# Nanobody mutations against a Streptomyces secreted protein

The starting design is a 112-residue nanobody against a Streptomyces secreted protein/lipoprotein, possibly a single domain of it. All structures and binding outcomes here are computational estimates, and none has been measured.

Target: MPSKSVDPTAASKGSVLAVYGHYWEEQVKAYAKADTKDTDLRKYATKEALGRSIADALSLKQAGNVMRGAPTSDAKVTSIDLDKKTAVIRDCLDVSRWETVEKKSGKVLPFGQGALTRYETVASAEKWGAKWLITKVEPRETGC

Starting nanobody: EVQLVESGGGLVQAGGSLRLSCVASGITISGKRYAWYRQPPGNERDWVATIMVFMQLYADSVKGRFTVSRDNAKNTLYLQMNSLEPEDTATYYCWDVENDIWGQGTLVTVSS

Structure prediction before any mutation:
Amino acid sequence: MPSKSVDPTAASKGSVLAVYGHYWEEQVKAYAKADTKDTDLRKYATKEALGRSIADALSLKQAGNVMRGAPTSDAKVTSIDLDKKTAVIRDCLDVSRWETVEKKSGKVLPFGQGALTRYETVASAEKWGAKWLITKVEPRETGC
Amino acid sequence: EVQLVESGGGLVQAGGSLRLSCVASGITISGKRYAWYRQPPGNERDWVATIMVFMQLYADSVKGRFTVSRDNAKNTLYLQMNSLEPEDTATYYCWDVENDIWGQGTLVTVSS
């Protein structure tokens, strides 16, 4: 049976992108309540990526803020090495509809002066056992 | 060899404004978390504001009066302080959260 245009890594790239999407979905849940408890964040992230998400949720809690909405992603796997069990994701992340809200007042806080709300992000993933996990996320603060 | 250097402090009358700067060297600030803290005379450091890639967070005491920002081209963080009150008198520090590096501080004195 001929396998036209099938990338032999296509299934693994699909799995990496699914995990990347879930990683952002779990952050949306965590930041909506400023707490990573009762989320699946640890199923999709580890190392620096997990630590960053936990720290950001804690910062929101300390400030009395939560987030509403969600980012949108335009991600591609730009490299994958099945022997080393690593992958790199490049994304154009749009956070313009992911708003910070003051809990007590319901006030939507403005984005900071000069902040990019649509920017390049490079993420790293590793396969641990049978599962891909996001290990690092590096915002580039370069428009896209 | 990472270094943060704050500047822009000084004496200002109540109701006035100041802009503090924090220039980073040995690292790039793009994509990283930075915070401003202040230490009033005879007191411990208090959190003022944190800037991340897409959100800025503020202590209740400064909300609506202070704005944190960054200029990646100049590798510099800013704290714009408006409607200053005598209670804002403190030494202000910037902090690189990821690397746990503090600047030397810049003194702000707000007179009544």
């Amino acid at each position: 049976m001929p396998s036209k245009s099938v990338d032999p890594t296509a299934a693994s790239k699909g799995s990496v992108l699914a995990v990347y999407g879930h990683y952002w979905e779990e952050q949306v849940k965590a930041y909506a309540k400023a707490d990573t408890k009762d989320t699946d964040l640890r199923k999709y992230a580890t190392k620096e990526a997990l630590g960053r998400s936990i720290a950001d949720a804690l910062s929101l809690k300390q400030a009395g803020n939560v987030m509403r909405g969600a980012p949108t992603s335009d991600a591609k796997v730009t490299s994958i090495d099945l022997d080393k069990k690593t992958a790199v994701i490049r994304d154009c992340l749009d956070v313009s509809r992911w708003e910070t809200v003051e809990k007590k007042s319901g006030k939507v806080l403005p984005f900071g002066q000069g902040a990019l709300t649509r920017y390049e992000t490079v993420a790293s993933a590793e396969k641990w056992g049978a599962k891909w996990l996001i290990t690092k996320v590096e915002p580039r603060e370069t428009g896209c | 060899e990472v270094q943060l250097v704050e500047s822009g402090g000084g004496l200002v009358q109540a109701g006035g404004s100041l802009r503090l700067s924090c220039v980073a060297s040995g690292i790039t600030i793009s994509g990283k978390r930075y915070a401003w803290y202040r230490q009033p005379p005879g007191n411990e450091r208090d959190w003022v504001a944190t800037i991340m890639v897409f959100m800025q967070l503020y202590a209740d005491s400064v909300k609506g009066r202070f704005t944190v920002s960054r200029d990646n081209a100049k590798n510099t963080l800013y704290l714009q302080m408006n409607s200053l009150e005598p209670e804002d008198t403190a030494t202000y520090y910037c902090w690189d959260v990821e690397n746990d590096i503090w600047g030397q501080g810049t003194l702000v004195t707000v007179s009544s």

Numbering is sequential, with no antibody scheme, and mutations always refer to the nanobody. CDR2 (M52 to L57) lies across a target helix (D56, S59, L60, A63) and a neighboring, largely hydrophobic surface (M67, V95, W98, Y119, P139). R33 in CDR1 and E98 in CDR3 form salt bridges with target D56 and R52, respectively. Framework residues reach target A63, E102 and E141.

Mutant 1 carries S30K, M55S and Q56G. In the baseline, S30 hydrogen-bonds to target E141, M55 packs on target M67, and Q56 rests against target G112. The predicted binding verdict is unfavorable. No reliable pose emerges; shortening two CDR2 side chains may remove useful packing.

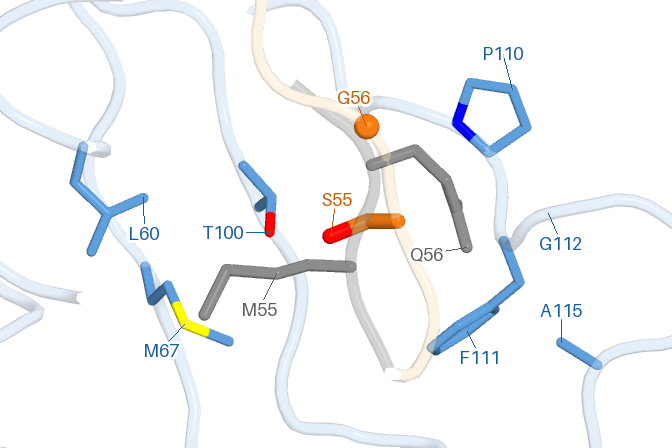
M55S and Q56G near target M67, F111 and G112, with old side chains gray, new ones orange and target residues blue. In every panel, a dashed line is a polar contact in that particular model; the description keeps to bonds found in a majority of the models.

Mutant 2 carries G31L and F54E. G31 grazes target R52, P139 and E141, while F54 sits against target M67, V95 and W98. Predicted binding is reduced, and placement is uncertain. A carboxylate on that hydrophobic patch would plausibly be costly to desolvate.

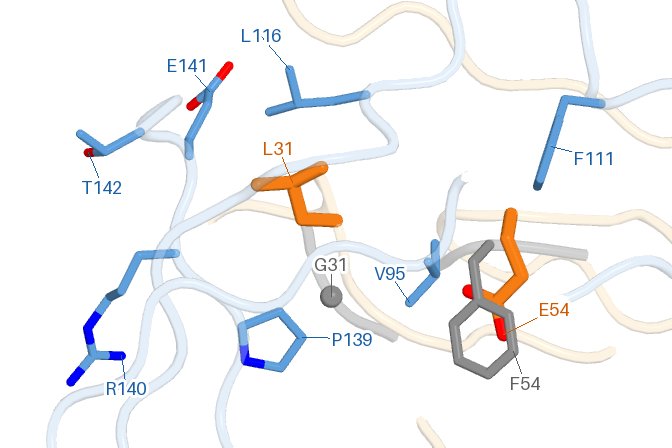
F54E and G31L near target V95, F111 and P139.

Mutant 3 combines S30Q, G31S and F54V, replacing the E141 hydrogen-bond partner, the glycine near target P139 and the ring on target V95. The combination helps predicted binding and becomes the baseline. S31 hydrogen-bonds to the target P139 backbone, which Q30 only brushes past. V54 packs on target V95 and F111 and makes a backbone-to-backbone hydrogen bond with G112. Framework Y37 gains target Q62, while E98 loses its salt bridge. The smaller hydrophobe may seat CDR2 better, though no mutation is isolated.

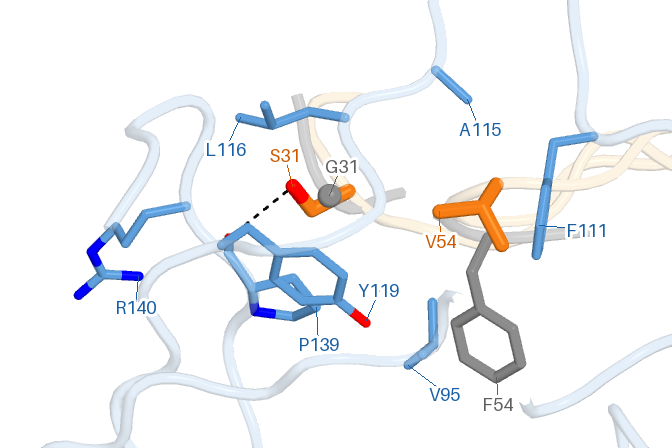
F54V and G31S near target V95, F111 and P139.

Mutant 4 carries S31D and E98H. S31 holds the target P139 backbone, and E98 now scarcely reaches target R52. Modelled binding deteriorates sharply versus the baseline, with no dependable pose. Aspartate probably cannot replace a hydroxyl as a hydrogen-bond donor, and target E141 may repel it.

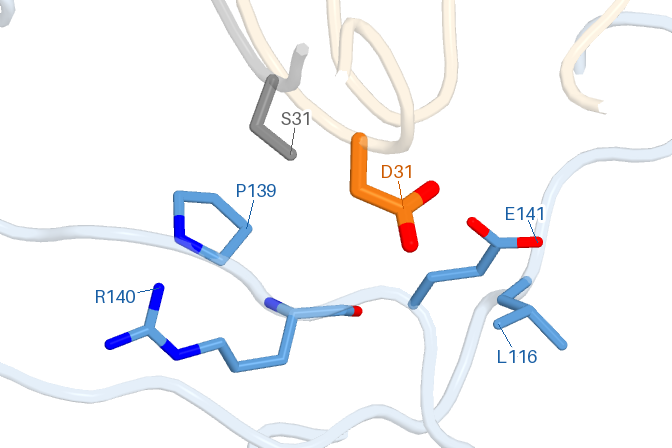
S31D near target P139, R140 and E141.

Mutant 5 carries V53W and M55I. V53 lies on target Y119 and P139, and M55 on target T100, P110 and F111. Introducing the pair gives a large predicted improvement and a new baseline. W53 extends its packing to target R140 and E141, and I55 contacts target T100 and L109. S31 trades its backbone partner for hydrogen bonds to target R52 and E138. Broader packing, a more rigid side chain at 55, or both may contribute.

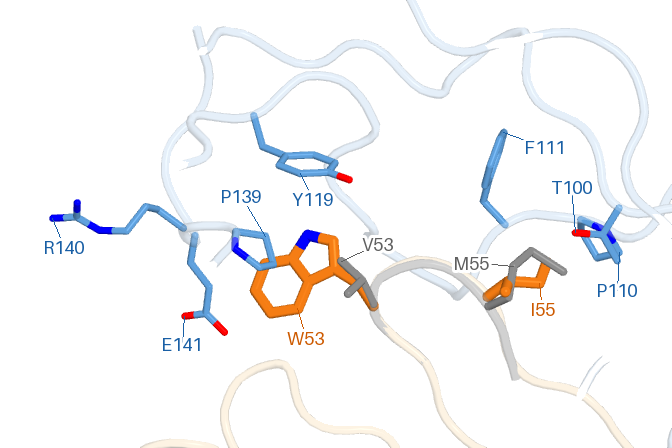
M55I and V53W near target T100, F111, Y119 and P139.

Mutant 6 carries S31G, W53V and V54H. S31 bonds to target R52 and E138, W53 covers target Y119 and P139 to E141, and V54 contacts target V95, F111, A115 and G112. The computed verdict is strongly unfavorable. The pose shifts: G31 keeps only a backbone bond to target R52, V53 covers less surface, and H54 loses target A115 and G112. Histidine may be too polar for this patch.

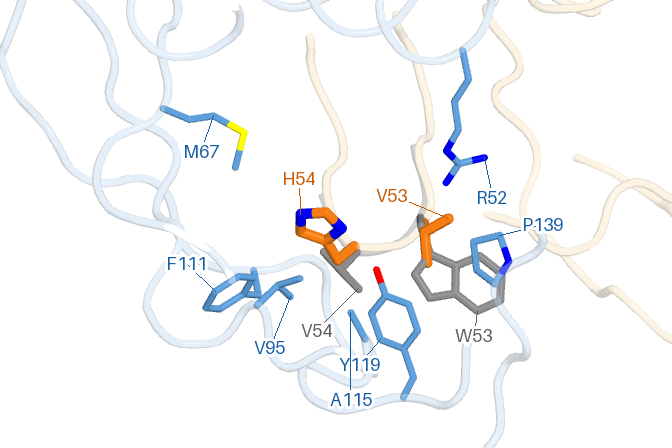
V54H and W53V near target V95, F111, Y119 and P139.

Mutant 7 carries R33M and E98D. R33 pairs with target D56 despite lying near positively charged R52, and E98 again bridges to that arginine. Predicted binding is much reduced, with no convincing pose. Methionine likely leaves target D56 without a polar partner, and aspartate has less reach than glutamate.

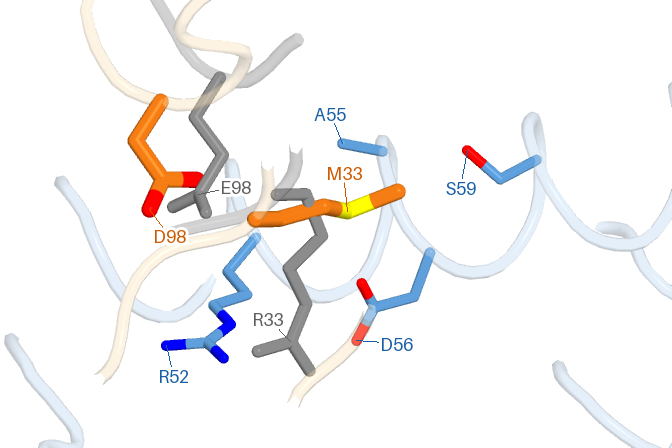
R33M and E98D near target R52, D56 and S59.

Mutant 8 carries T50K, V54G and E98Y. T50 skims target S59, V54 occupies the target's V95/F111 patch, and E98 pairs with target R52. These mutations badly hurt predicted binding. In a shifted pose, K50 bonds to target D56 and S59, and Y98 packs on target E138. G54 keeps only the backbone bond to target G112, and S31 loses its contacts. The new salt bridge apparently cannot offset these losses.

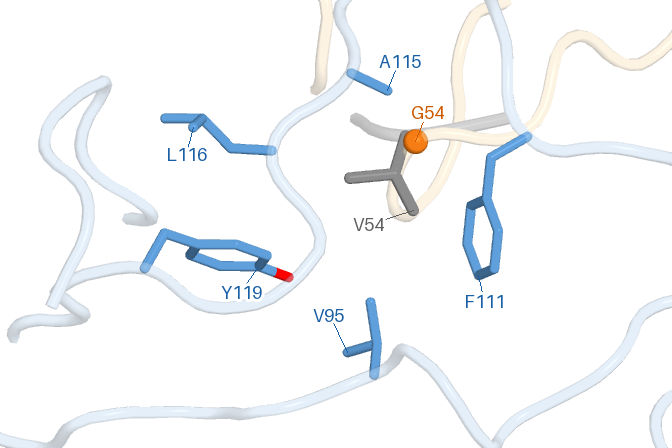
V54G near target V95, F111 and A115.

Mutant 9 carries S31K and W53Y, replacing the serine bonded to target R52 and E138 and the indole spanning target Y119 and P139 to E141. Modelled binding falls far below the baseline. K31 retains only a backbone bond to target R52, and Y53 touches just target Y119 and P139. Losing the serine hydroxyl and bringing a positive charge near the arginine may both matter.

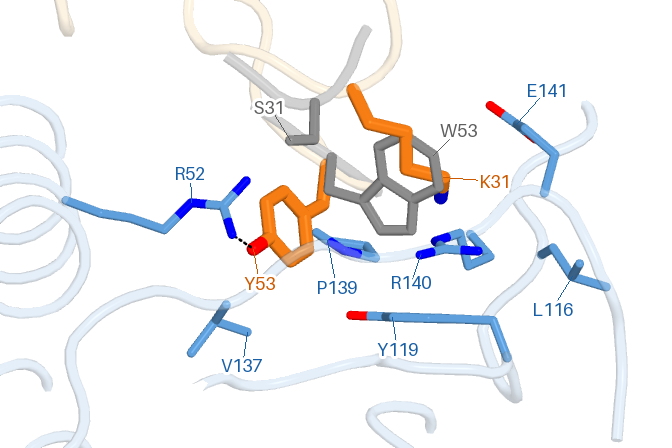
W53Y and S31K near target R52, Y119 and P139.

Mutant 10 carries S31I, R33K and V54T. The original residues contact target R52/E138, D56 and V95/F111, respectively. The result is a steep predicted decline, without a trustworthy pose. Although lysine keeps the charge and threonine the shape, this mutant removes a hydroxyl from a polar site and adds one to a hydrophobic site, which may explain the drop.

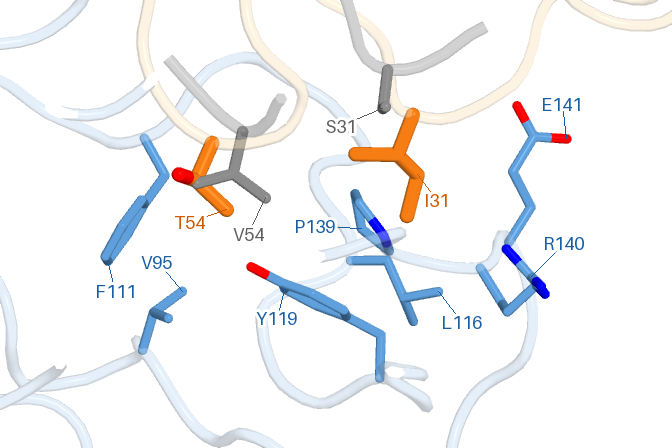
V54T and S31I near target V95, F111 and P139.

Mutant 11 carries Q56D, L57F and E98P. Q56 lightly touches target G112, L57 lies on target S59, L60 and A63, and E98 pairs with target R52. The predicted verdict is heavily unfavorable, and the pose is unresolved. Proline removes a charge and may distort CDR3, but no contacts identify the cause.

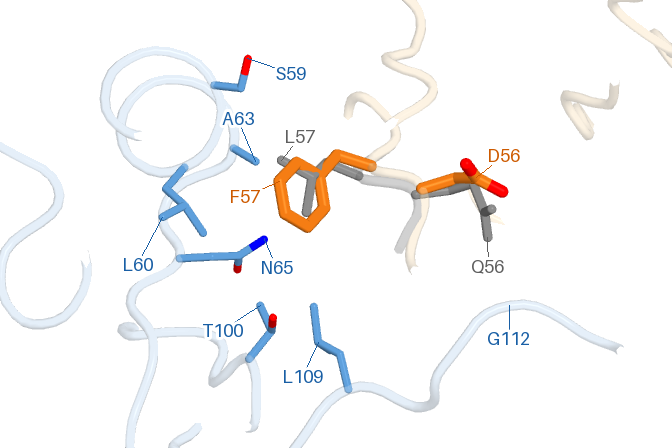
L57F and Q56D near target S59, L60, A63 and G112.

Mutant 12 carries T50G, L57I and E98R. T50 and L57 face the target helix around S59, and E98 faces target R52. Expected binding drops greatly, and no credible pose is found. Swapping a salt bridge for two neighboring arginines is a plausible liability.

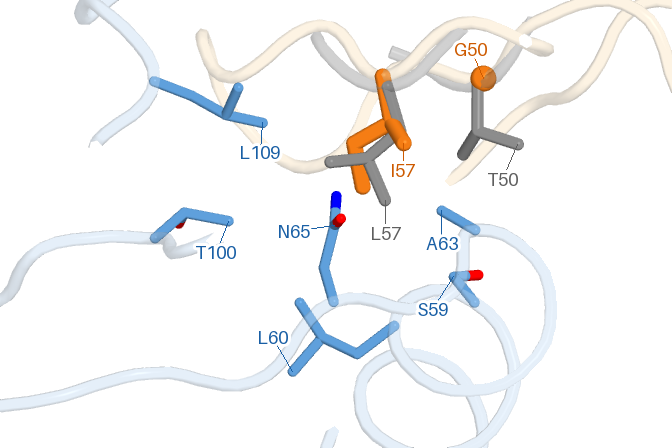
L57I and T50G, laid onto the earlier design's pose, near target S59, L60 and A63.

Mutant 13 carries S31Q and L57W, enlarging the serine beside target R52 and P139 and the leucine on the target helix. The pair severely hurts computed binding, leaving placement doubtful. Either side chain may be too bulky for the baseline arrangement.

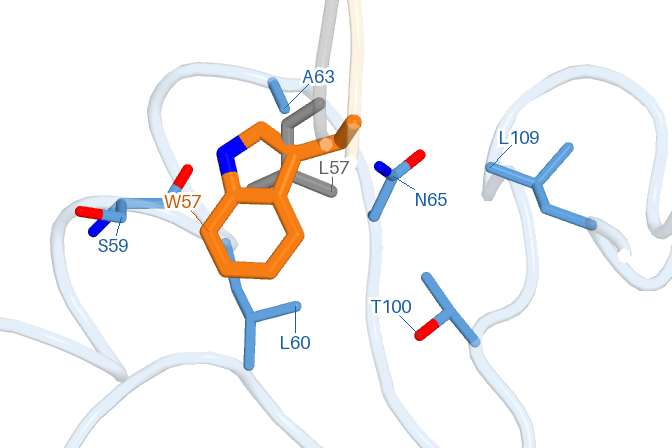
L57W near target S59, L60, A63 and N65.

Mutant 14 carries S31Y, R33Y and L57F. The old residues touch target R52/E138/P139, R52/D56 and S59/L60/A63, respectively. Predicted binding holds about steady, and the baseline stays. The pose is different: Y31 packs on target E138 and P139, Y33 takes over the helix and bonds to target N65, and F57 moves to target T100 and L109 to F111. The rings seem to be accommodated by repositioning the nanobody.

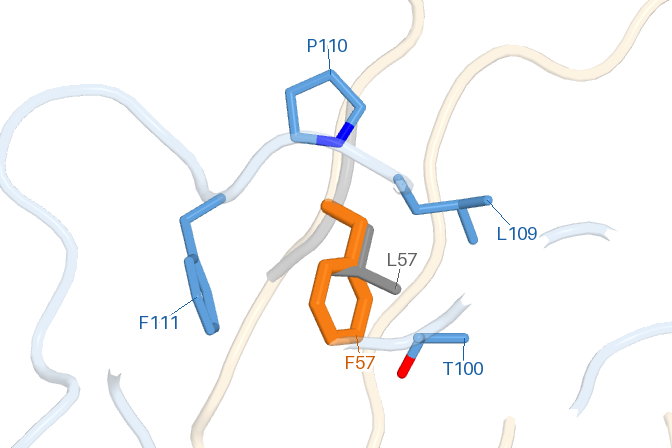
L57F, with the old binder laid onto the new pose, near target T100, L109, P110 and F111.

Mutant 15 carries R33N, W53I and L57Q. R33 sits between target D56 and R52, W53 covers the target's Y119/P139 region, and L57 lies on the target helix. Together they give a predicted improvement and become the baseline. N33 hydrogen-bonds to target D56 and S59, probably satisfying the aspartate without repelling R52. Q57 bonds to target N65 and the S59 backbone while still packing on A63. I53 keeps target Y119 and P139, so tryptophan appears dispensable here. The E98 salt bridge and the S31 bond to target E138 disappear.

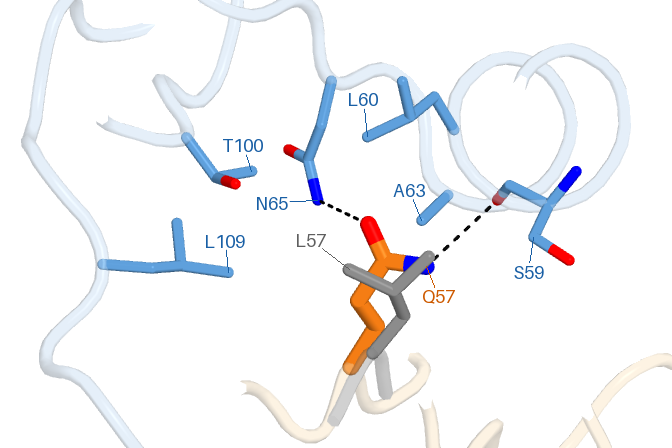
L57Q near target S59, A63 and N65.

The best design is mutant 15, carrying S30Q, G31S, R33N, V53I, F54V, M55I and L57Q. It has a confidently modelled interface and far better predicted binding than the start.

Final nanobody: EVQLVESGGGLVQAGGSLRLSCVASGITIQSKNYAWYRQPPGNERDWVATIMIVIQQYADSVKGRFTVSRDNAKNTLYLQMNSLEPEDTATYYCWDVENDIWGQGTLVTVSS

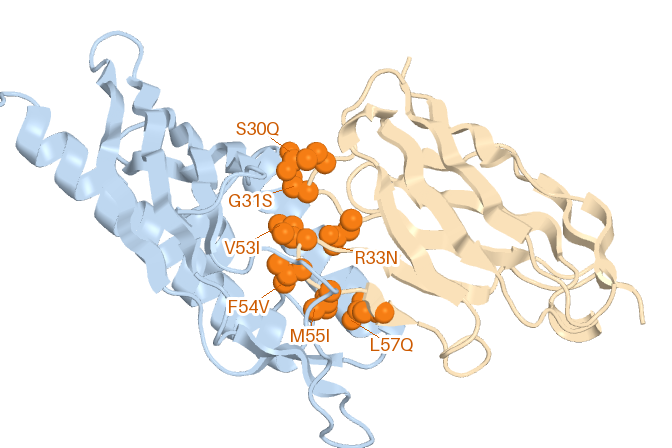
The final complex, with the target pale blue, the nanobody pale orange and side chains that differ from the start as orange spheres.

The predictions favor a hydrophobic CDR2 core: isoleucine or tryptophan at 53 on target Y119 and P139, valine at 54 on target V95, F111 and A115 with its backbone bonded to G112, and isoleucine at 55 on target T100 and F111. Around it they favor neutral hydrogen-bonding side chains: S31 for target R52, N33 for target D56 and S59, and Q57 for target S59 and N65. Framework Y37, W47, D60, K63 and N72 add support.

The predictions disfavor polar residues or glycine at 54, and charge at 31. Extra bulk at 31 or 57 is tolerated at best, in a different pose. Every mutant replacing E98 fares much worse, although its salt bridge appears dispensable. Because mutations always come in groups, each of these preferences remains an inference.